The starting design is a 124-residue nanobody that sits against a bacterial ArsR family transcriptional regulator, using all three CDRs and part of its framework.

Target: MSGTPELVHPDLGDVALTDVLFALSDPARLQIVRDLVDGPLEMAQCGATNPALPKSTKSHLMKVLREAGLIRNEPHGRQRLVSLRRDEVDAAFPGLLDSVLGPR

Starting nanobody: EVQLVESGGGVVQPGGSLRLSCAASGFTFSDVMMYWYRQAAGIERELIASINTKGRIWYADSVKGRFTISRDNSENTMYLQMNSLRAEDTGLYYCVKNNPNGDYGKSIDDLLHWGQGTLVTVSS

The two are predicted to dock like this:
């Protein structure tokens, strides 16, 4: 089997507010989320503003963001697209992302 | 209605150049991230370049140094200058934008809006 394994994305109803706030409390994770405001990015684009970021550190940052329900990471062709789950997070935690990222 | 209309494709010899254009309408062009994807026959689509609302640019390694993406927000147009073309660059080139109405609980394909594509053929 040569495909990329499917990642698990939590239902926002199962995510605690404190998990979301923890995920956003790190400068590198926050910057990744900010980079996604304009639209989806391929995985290679995520964290490109800090090219010294180790690959293992980036993988962990992405995992924390995904498990907090903030991002979606899905196969797209030969690549992986990462997107901000903005509408779902706004529905579960009204006003949170507007305060952190600015209004849409 | 949202429209993305690609143009500038054609037949070119290896080492040649083409400039693709994407004329956009039906949305506020300056507010969205724009992308170029391509698809060769029998291969899945590939993101090759993107440009965000602040002008920040990204290129896939396969095209870096040869292709240049740009946008002209006053003309609602995105461009792709393709230099030093190779046979493996042959394919259908799509103008793509973020689709904000498609991001609520949907697959990644619903987050993007695609143009019709313009064909680029690099042949000796």
């Amino acid at each position: 089997m040569s495909g990329t394994p499917e990642l698990v994305h939590p239902d926002l109803g199962d995510v605690a507010l404190t998990d979301v706030l923890f995920a956003l409390s790190d400068p590198a994770r926050l910057q990744i989320v900010r980079d996604l405001v304009d639209g989806p990015l391929e995985m290679a684009q995520c964290g490109a503003t800090n090219p010294a970021l180790p690959k293992s550190t980036k993988s962990h940052l992405m995992k924390v963001l995904r498990e907090a329900g903030l991002i979606r990471n899905e196969p797209h062709g030969r690549q992986r697209l990462v997107s901000l789950r903005r509408d779902e997070v706004d529905a579960a935690f009204p006003g949170l992302l507007d305060s952190v990222l600015g209004p849409r | 209605e949202v429209q993305l209309v690609e143009s500038g494709g054609g037949v070119v010899q290896p080492g040649g150049s083409l400039r693709l254009s994407c004329a956009a309408s039906g949305f506020t062009f300056s507010d969205v991230m724009m992308y170029w994807y391509r698809q060769a026959a029998g291969i899945e689509r590939e993101l090759i370049a993107s440009i965000n609302t602040k002008g920040r640019i990204w290129y896939a390694d396969s095209v870096k140094g040869r292709f240049t993406i740009s946008r002209d927000n006053s003309e609602n147009t995105m461009y792709l200058q393709m230099n030093s073309l190779r046979a493996e660059d042959t394919g259908l080139y799509y103008c793509v934008k973020n689709n904000p109405n498609g991001d609520y609980g949907k697959s990644i394909d619903d987050l993007l809006h695609w143009g019709q594509g313009t064909l680029v053929t690099v042949s000796s």

Numbering is sequential along each chain, with no antibody scheme. The binder's CDR1 and CDR2 cover the target from Asp35 to Gln45, its framework rests on target His76 and Gly77, and CDR3 reaches target Leu81, Asp87 and Glu88. Nothing here is measured: the structures are computed, and each effect on binding is a model's judgment of the interface. Each mutant is built on the best design so far, the parent.

N101Y against the parent is predicted to be equivalent. Neither asparagine nor tyrosine at this CDR3 position holds a steady contact, so the ring apparently adds little in this pose, and it is not kept.

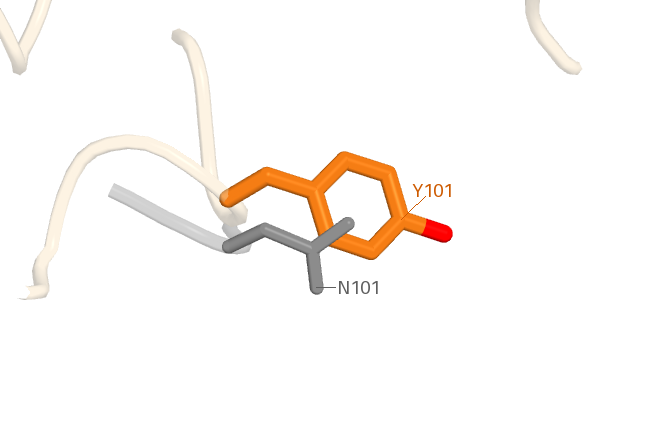
N101Y, with no target residue near enough to draw; close-ups show old side chains in gray, new ones in orange and target residues in blue. Only one of the repeated predictions is pictured each time, with dashes for its possible hydrogen bonds; the discussion ignores those that don't recur across predictions.

S50G+Y104F is likely a large setback. In the parent, CDR2 Ser50 hydrogen-bonds to target Gln45, and CDR3 Tyr104 lies against target Asp87 and Glu88. Each replacement removes a hydroxyl, and the mutant cannot be placed reliably. Either loss could be responsible.

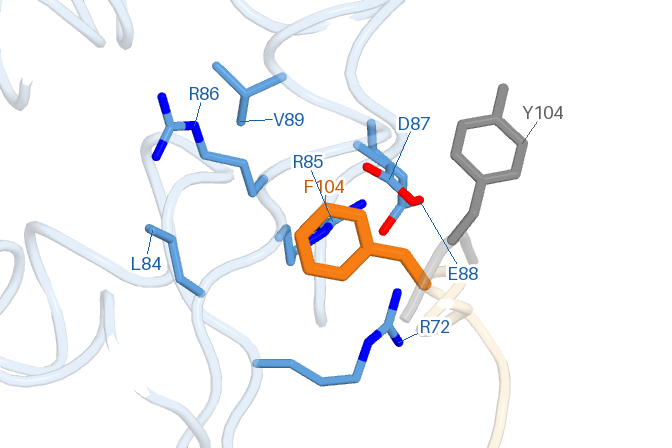
Y104F overlaid on the parent's pose, near target Arg72 and Leu84 through Val89.

S107H+I108V probably leaves the binder holding on more tightly, as modelled. CDR3 position 107 has no stable contact before or after. The smaller Val108 keeps isoleucine's contacts with target His76 and Leu81 and adds Glu74, while binder Leu111 also reaches target Leu81, though a few contacts elsewhere disappear. The loop may fit these target strands better, but neither replacement is tested alone. Both carry forward.

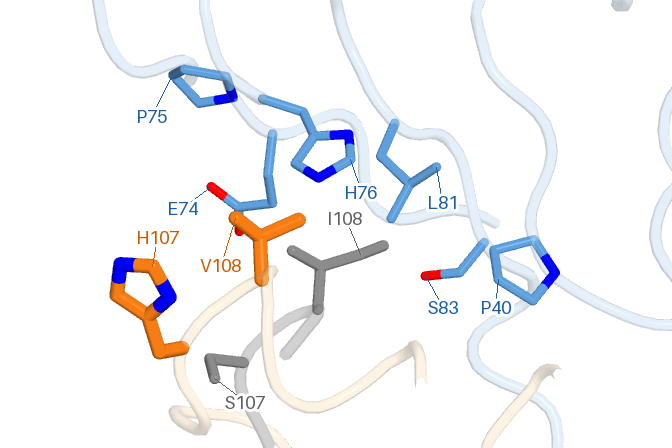
S107H+I108V beside target Glu74, His76 and Leu81.

The K106V mutant shows unchanged predicted binding. Lysine and valine alike only graze target Arg72 from CDR3, which may be why losing the charge matters little. The parent stays.

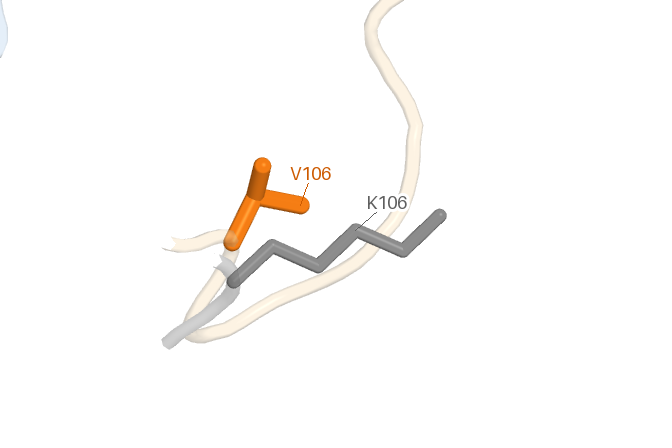
K106V, with no target residue close enough to show.

N98Q+K106Q seems to hurt predicted binding badly. CDR3 Asn98 hydrogen-bonds to the backbone of target Asp38 and fits against Gly39 and Pro40, whereas the mutant has no dependable pose. Glutamine's extra methylene could push the amide out of register. Since binder Lys106 hardly contacts the target and tolerates valine, I suspect N98Q, though it is not isolated.

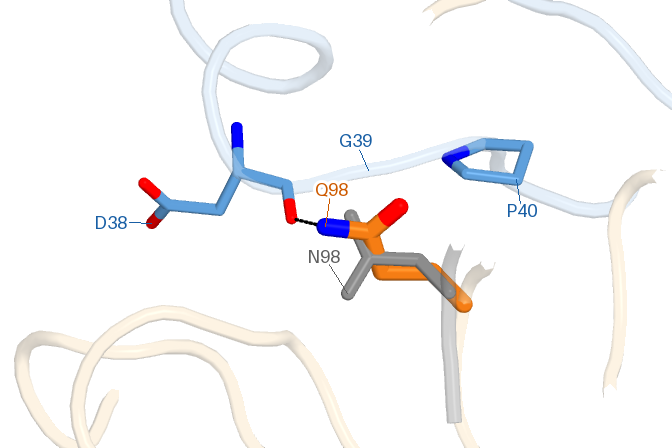
N98Q beside target Asp38, Gly39 and Pro40.

G102S comes out level with the parent in the prediction. CDR3 Gly102 makes a backbone hydrogen bond to target Asp87, which serine only brushes. That bond appears dispensable here, and the parent stays.

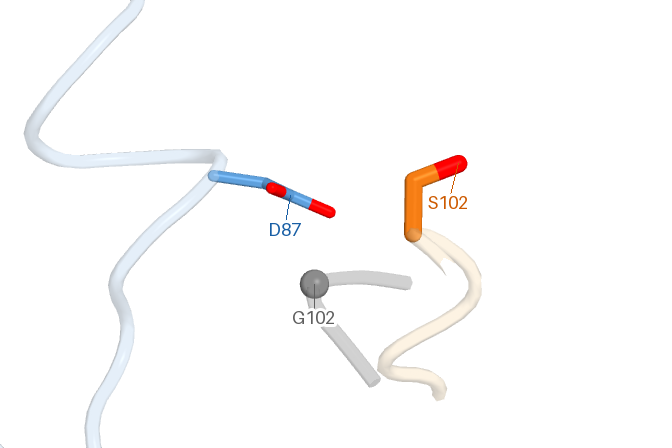
G102S near target Asp87, with the parent overlaid on the new pose.

P100G+D103G is likely a wash. Neither original CDR3 residue has a steady contact; afterward, Gly100 still has none and Gly103 just skims target Asp87 and Glu88. Extra flexibility seems to buy nothing here, and the pair is set aside.

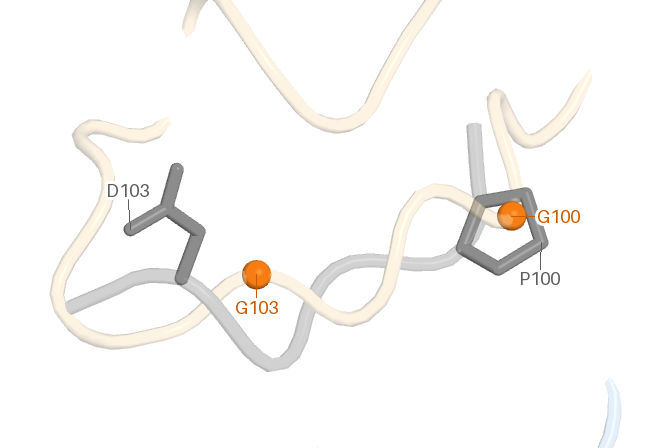
P100G+D103G, with no target residue within drawing distance.

Y104G+L112E is expected to leave the binder attached far less tightly. In this parent's CDR3, Tyr104 rests on target Arg85 and Glu88, and Leu112 on target Leu81. The mutant has no trustworthy pose. Deleting a ring and putting a carboxylate beside a hydrophobic side chain are both plausible causes.

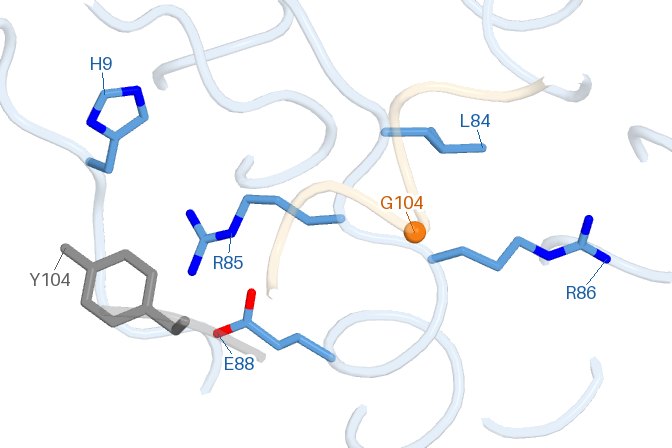
Y104G overlaid on the parent's pose, near target Leu84, Arg85, Arg86 and Glu88.

The N101Y mutant, now on the S107H+I108V parent, shows no change in computed binding. Binder Asn101 only grazes target Asp87, while tyrosine hydrogen-bonds to the backbones of target Leu36, Gly39 and Leu84 and lies against Gly39, Ser83, Leu84 and Arg86. These new contacts do not explain the flat result. The parent stays.

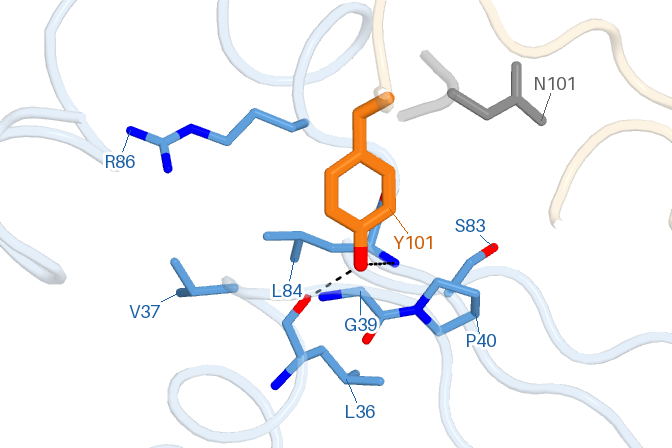
N101Y among target Leu36, Gly39, Ser83, Leu84 and Arg86.

P100G+N101Y seems to help binding in the model. Binder Gly100 lightly meets target Pro40, and Tyr101 trades asparagine's marginal contact for a place against target Val37, Leu84 and Arg86, with a hydrogen bond to the Val37 backbone. Binder Gly102 also gains a backbone-to-backbone hydrogen bond with target Leu84. Since tyrosine alone makes no difference, my reading is that removing the rigid proline lets the ring and neighbouring backbone settle together. Both replacements carry forward.

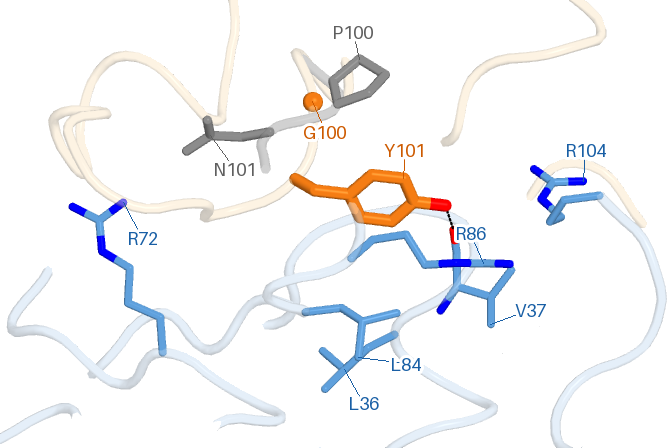
P100G+N101Y beside target Val37, Leu84 and Arg86.

G102S against this new parent is predicted to be weaker. Serine hydrogen-bonds to the backbones of target Leu84 and Arg86, but glycine's main-chain pairing with Leu84 goes, as do binder Asp103's bonds to the backbones of target Arg86 and Asp87. A replacement that was harmless earlier may now disturb a more closely seated loop. Glycine stays.

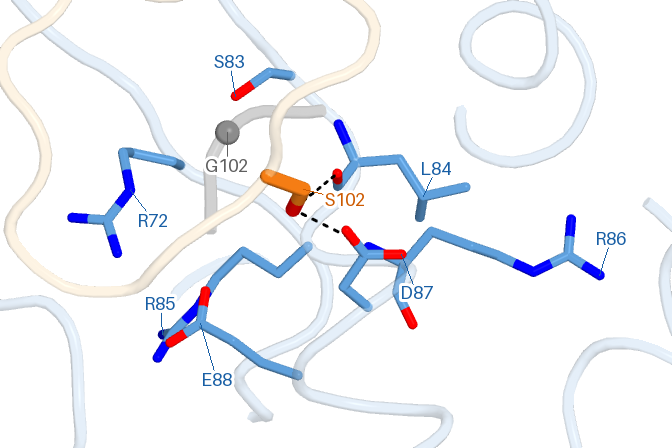
G102S beside target Arg72 and Ser83 through Glu88.

D103G is likely an improvement. Binder Asp103 hydrogen-bonds to the target backbone from Arg86 to Glu88, but holds its negative charge close to target Asp87 and Glu88. Glycine makes only glancing contacts, and binder Tyr104 now settles against both acids. Relief of repulsion plausibly outweighs the lost bonds. That also fits the neutral P100G+D103G result, where the aspartate was not engaged to begin with. D103G carries forward.

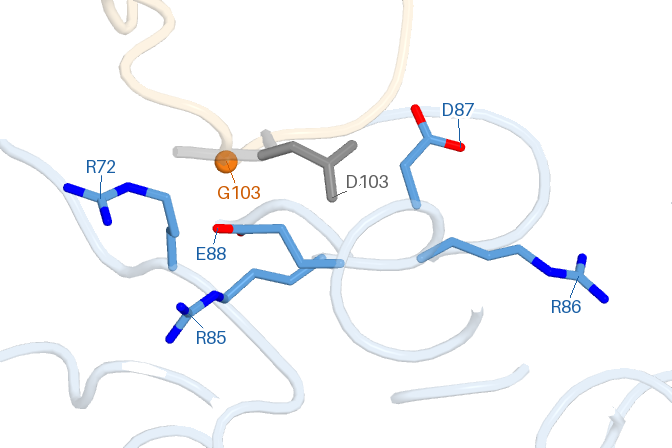
D103G near target Arg85, Arg86, Asp87 and Glu88.

T53K+G103K probably leaves the binder with a much looser predicted grip. CDR2 Thr53 holds target Asp38 through both backbone and side-chain hydrogen bonds, while lysine scarcely reaches it. Binder Lys103 merely brushes target Asp87, and binder Tyr104 loses its contact with that residue. Opposite charges apparently cannot substitute for a close fit, though the blame cannot be split between the two.

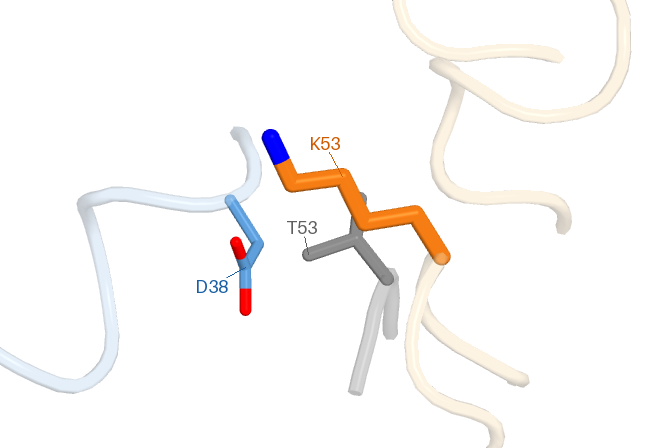
T53K beside target Asp38.

The G102L+Y104N mutant shows sharply reduced binding in the model. Binder Gly102's pairing with target Leu84 disappears, along with binder Tyr104's hold on target Asp87 and Glu88, and neither new residue finds a lasting contact. Binder Tyr101 also stops packing against target Val37, suggesting that one or both replacements unseat this part of CDR3.

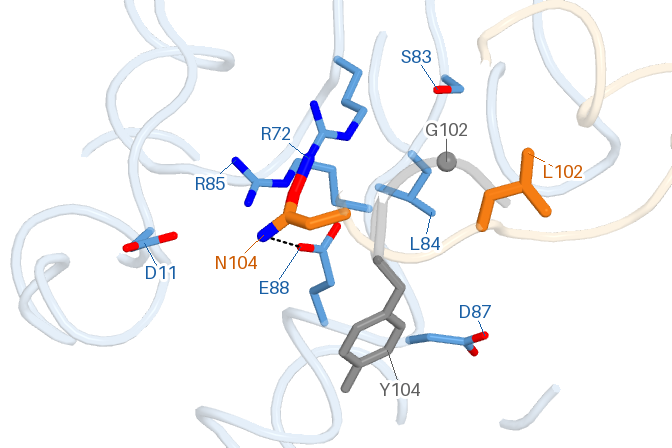
G102L+Y104N near target Leu84, Arg85, Asp87 and Glu88.

Y101G seems to hurt computed binding severely. Glycine gives up the ring's contacts with target Val37 and Arg86 and retains only a trace of that with Leu84. Binder Tyr104 also loses its contact with target Asp87 and its backbone bond to Glu88. This single replacement isolates the tyrosine side chain, which appears to anchor the surrounding loop.

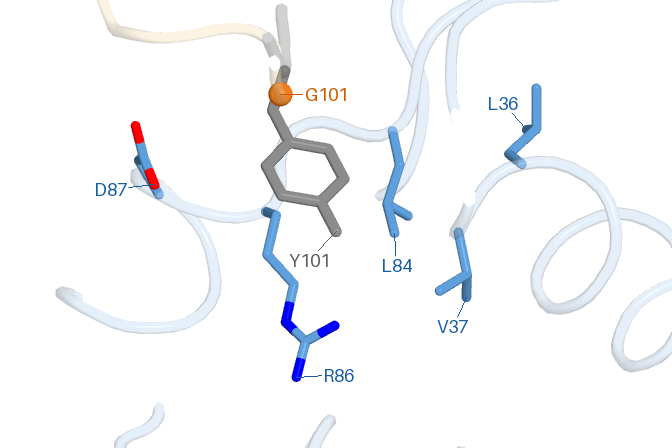
Y101G beside target Val37, Leu84 and Arg86.

V108K+L111P is predicted to be far weaker than the parent. Binder Val108 and Leu111 both lean on target Leu81, with the valine also meeting target Glu74, and the mutant finds no convincing placement. A charge in this hydrophobic contact, a proline distorting CDR3, or both could explain it.

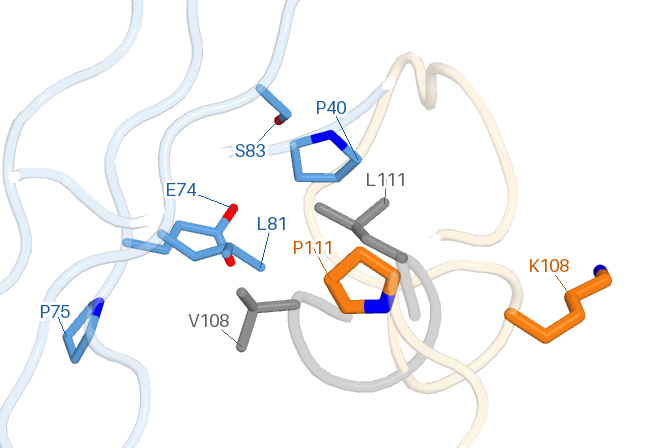
V108K+L111P near target Pro40, Glu74 and Leu81.

The best design overall is P100G+N101Y+D103G+S107H+I108V, with every replacement in CDR3. Its interface is modelled with confidence, and it is predicted to bind far better than the start.

Final nanobody: EVQLVESGGGVVQPGGSLRLSCAASGFTFSDVMMYWYRQAAGIERELIASINTKGRIWYADSVKGRFTISRDNSENTMYLQMNSLRAEDTGLYYCVKNNGYGGYGKHVDDLLHWGQGTLVTVSS

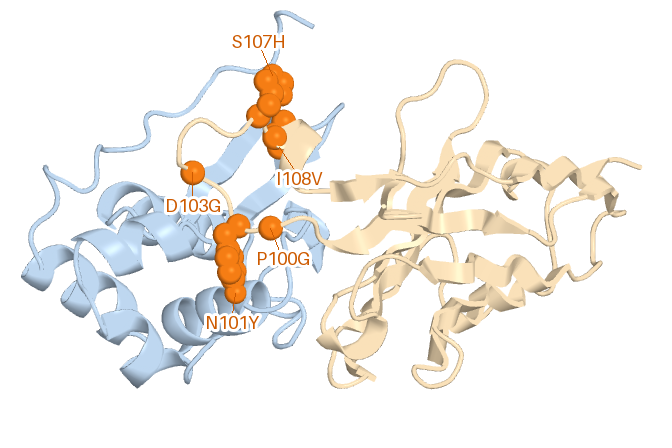
The final complex, with the target pale blue, the binder pale orange and side chains that differ from the start as orange spheres.

For this target, the predictions favor short polar side chains around its Asp38 loop, supplied by binder Asn52, Thr53 and Asn98. Nearby, the best design retains binder Ser50 bonded to target Gln45 and binder Arg56 paired with target Asp35. Target Leu81 appears to want aliphatic partners, here binder Val108, Leu111 and Leu112.

Around target Val37 and Leu84 through Glu88, the predictions favor binder tyrosines at 101 and 104 with glycines at 100, 102 and 103, which seem to let the rings seat and the backbones pair. Once that loop is seated, they argue against removing the binder's ring at 101, adding a side chain at 102, or leaving an acid at 103 beside the target's acids. Less certainly, since the evidence comes from paired replacements, they also disfavor longer side chains at binder 53 and 98, and charge or proline among the residues covering target Leu81.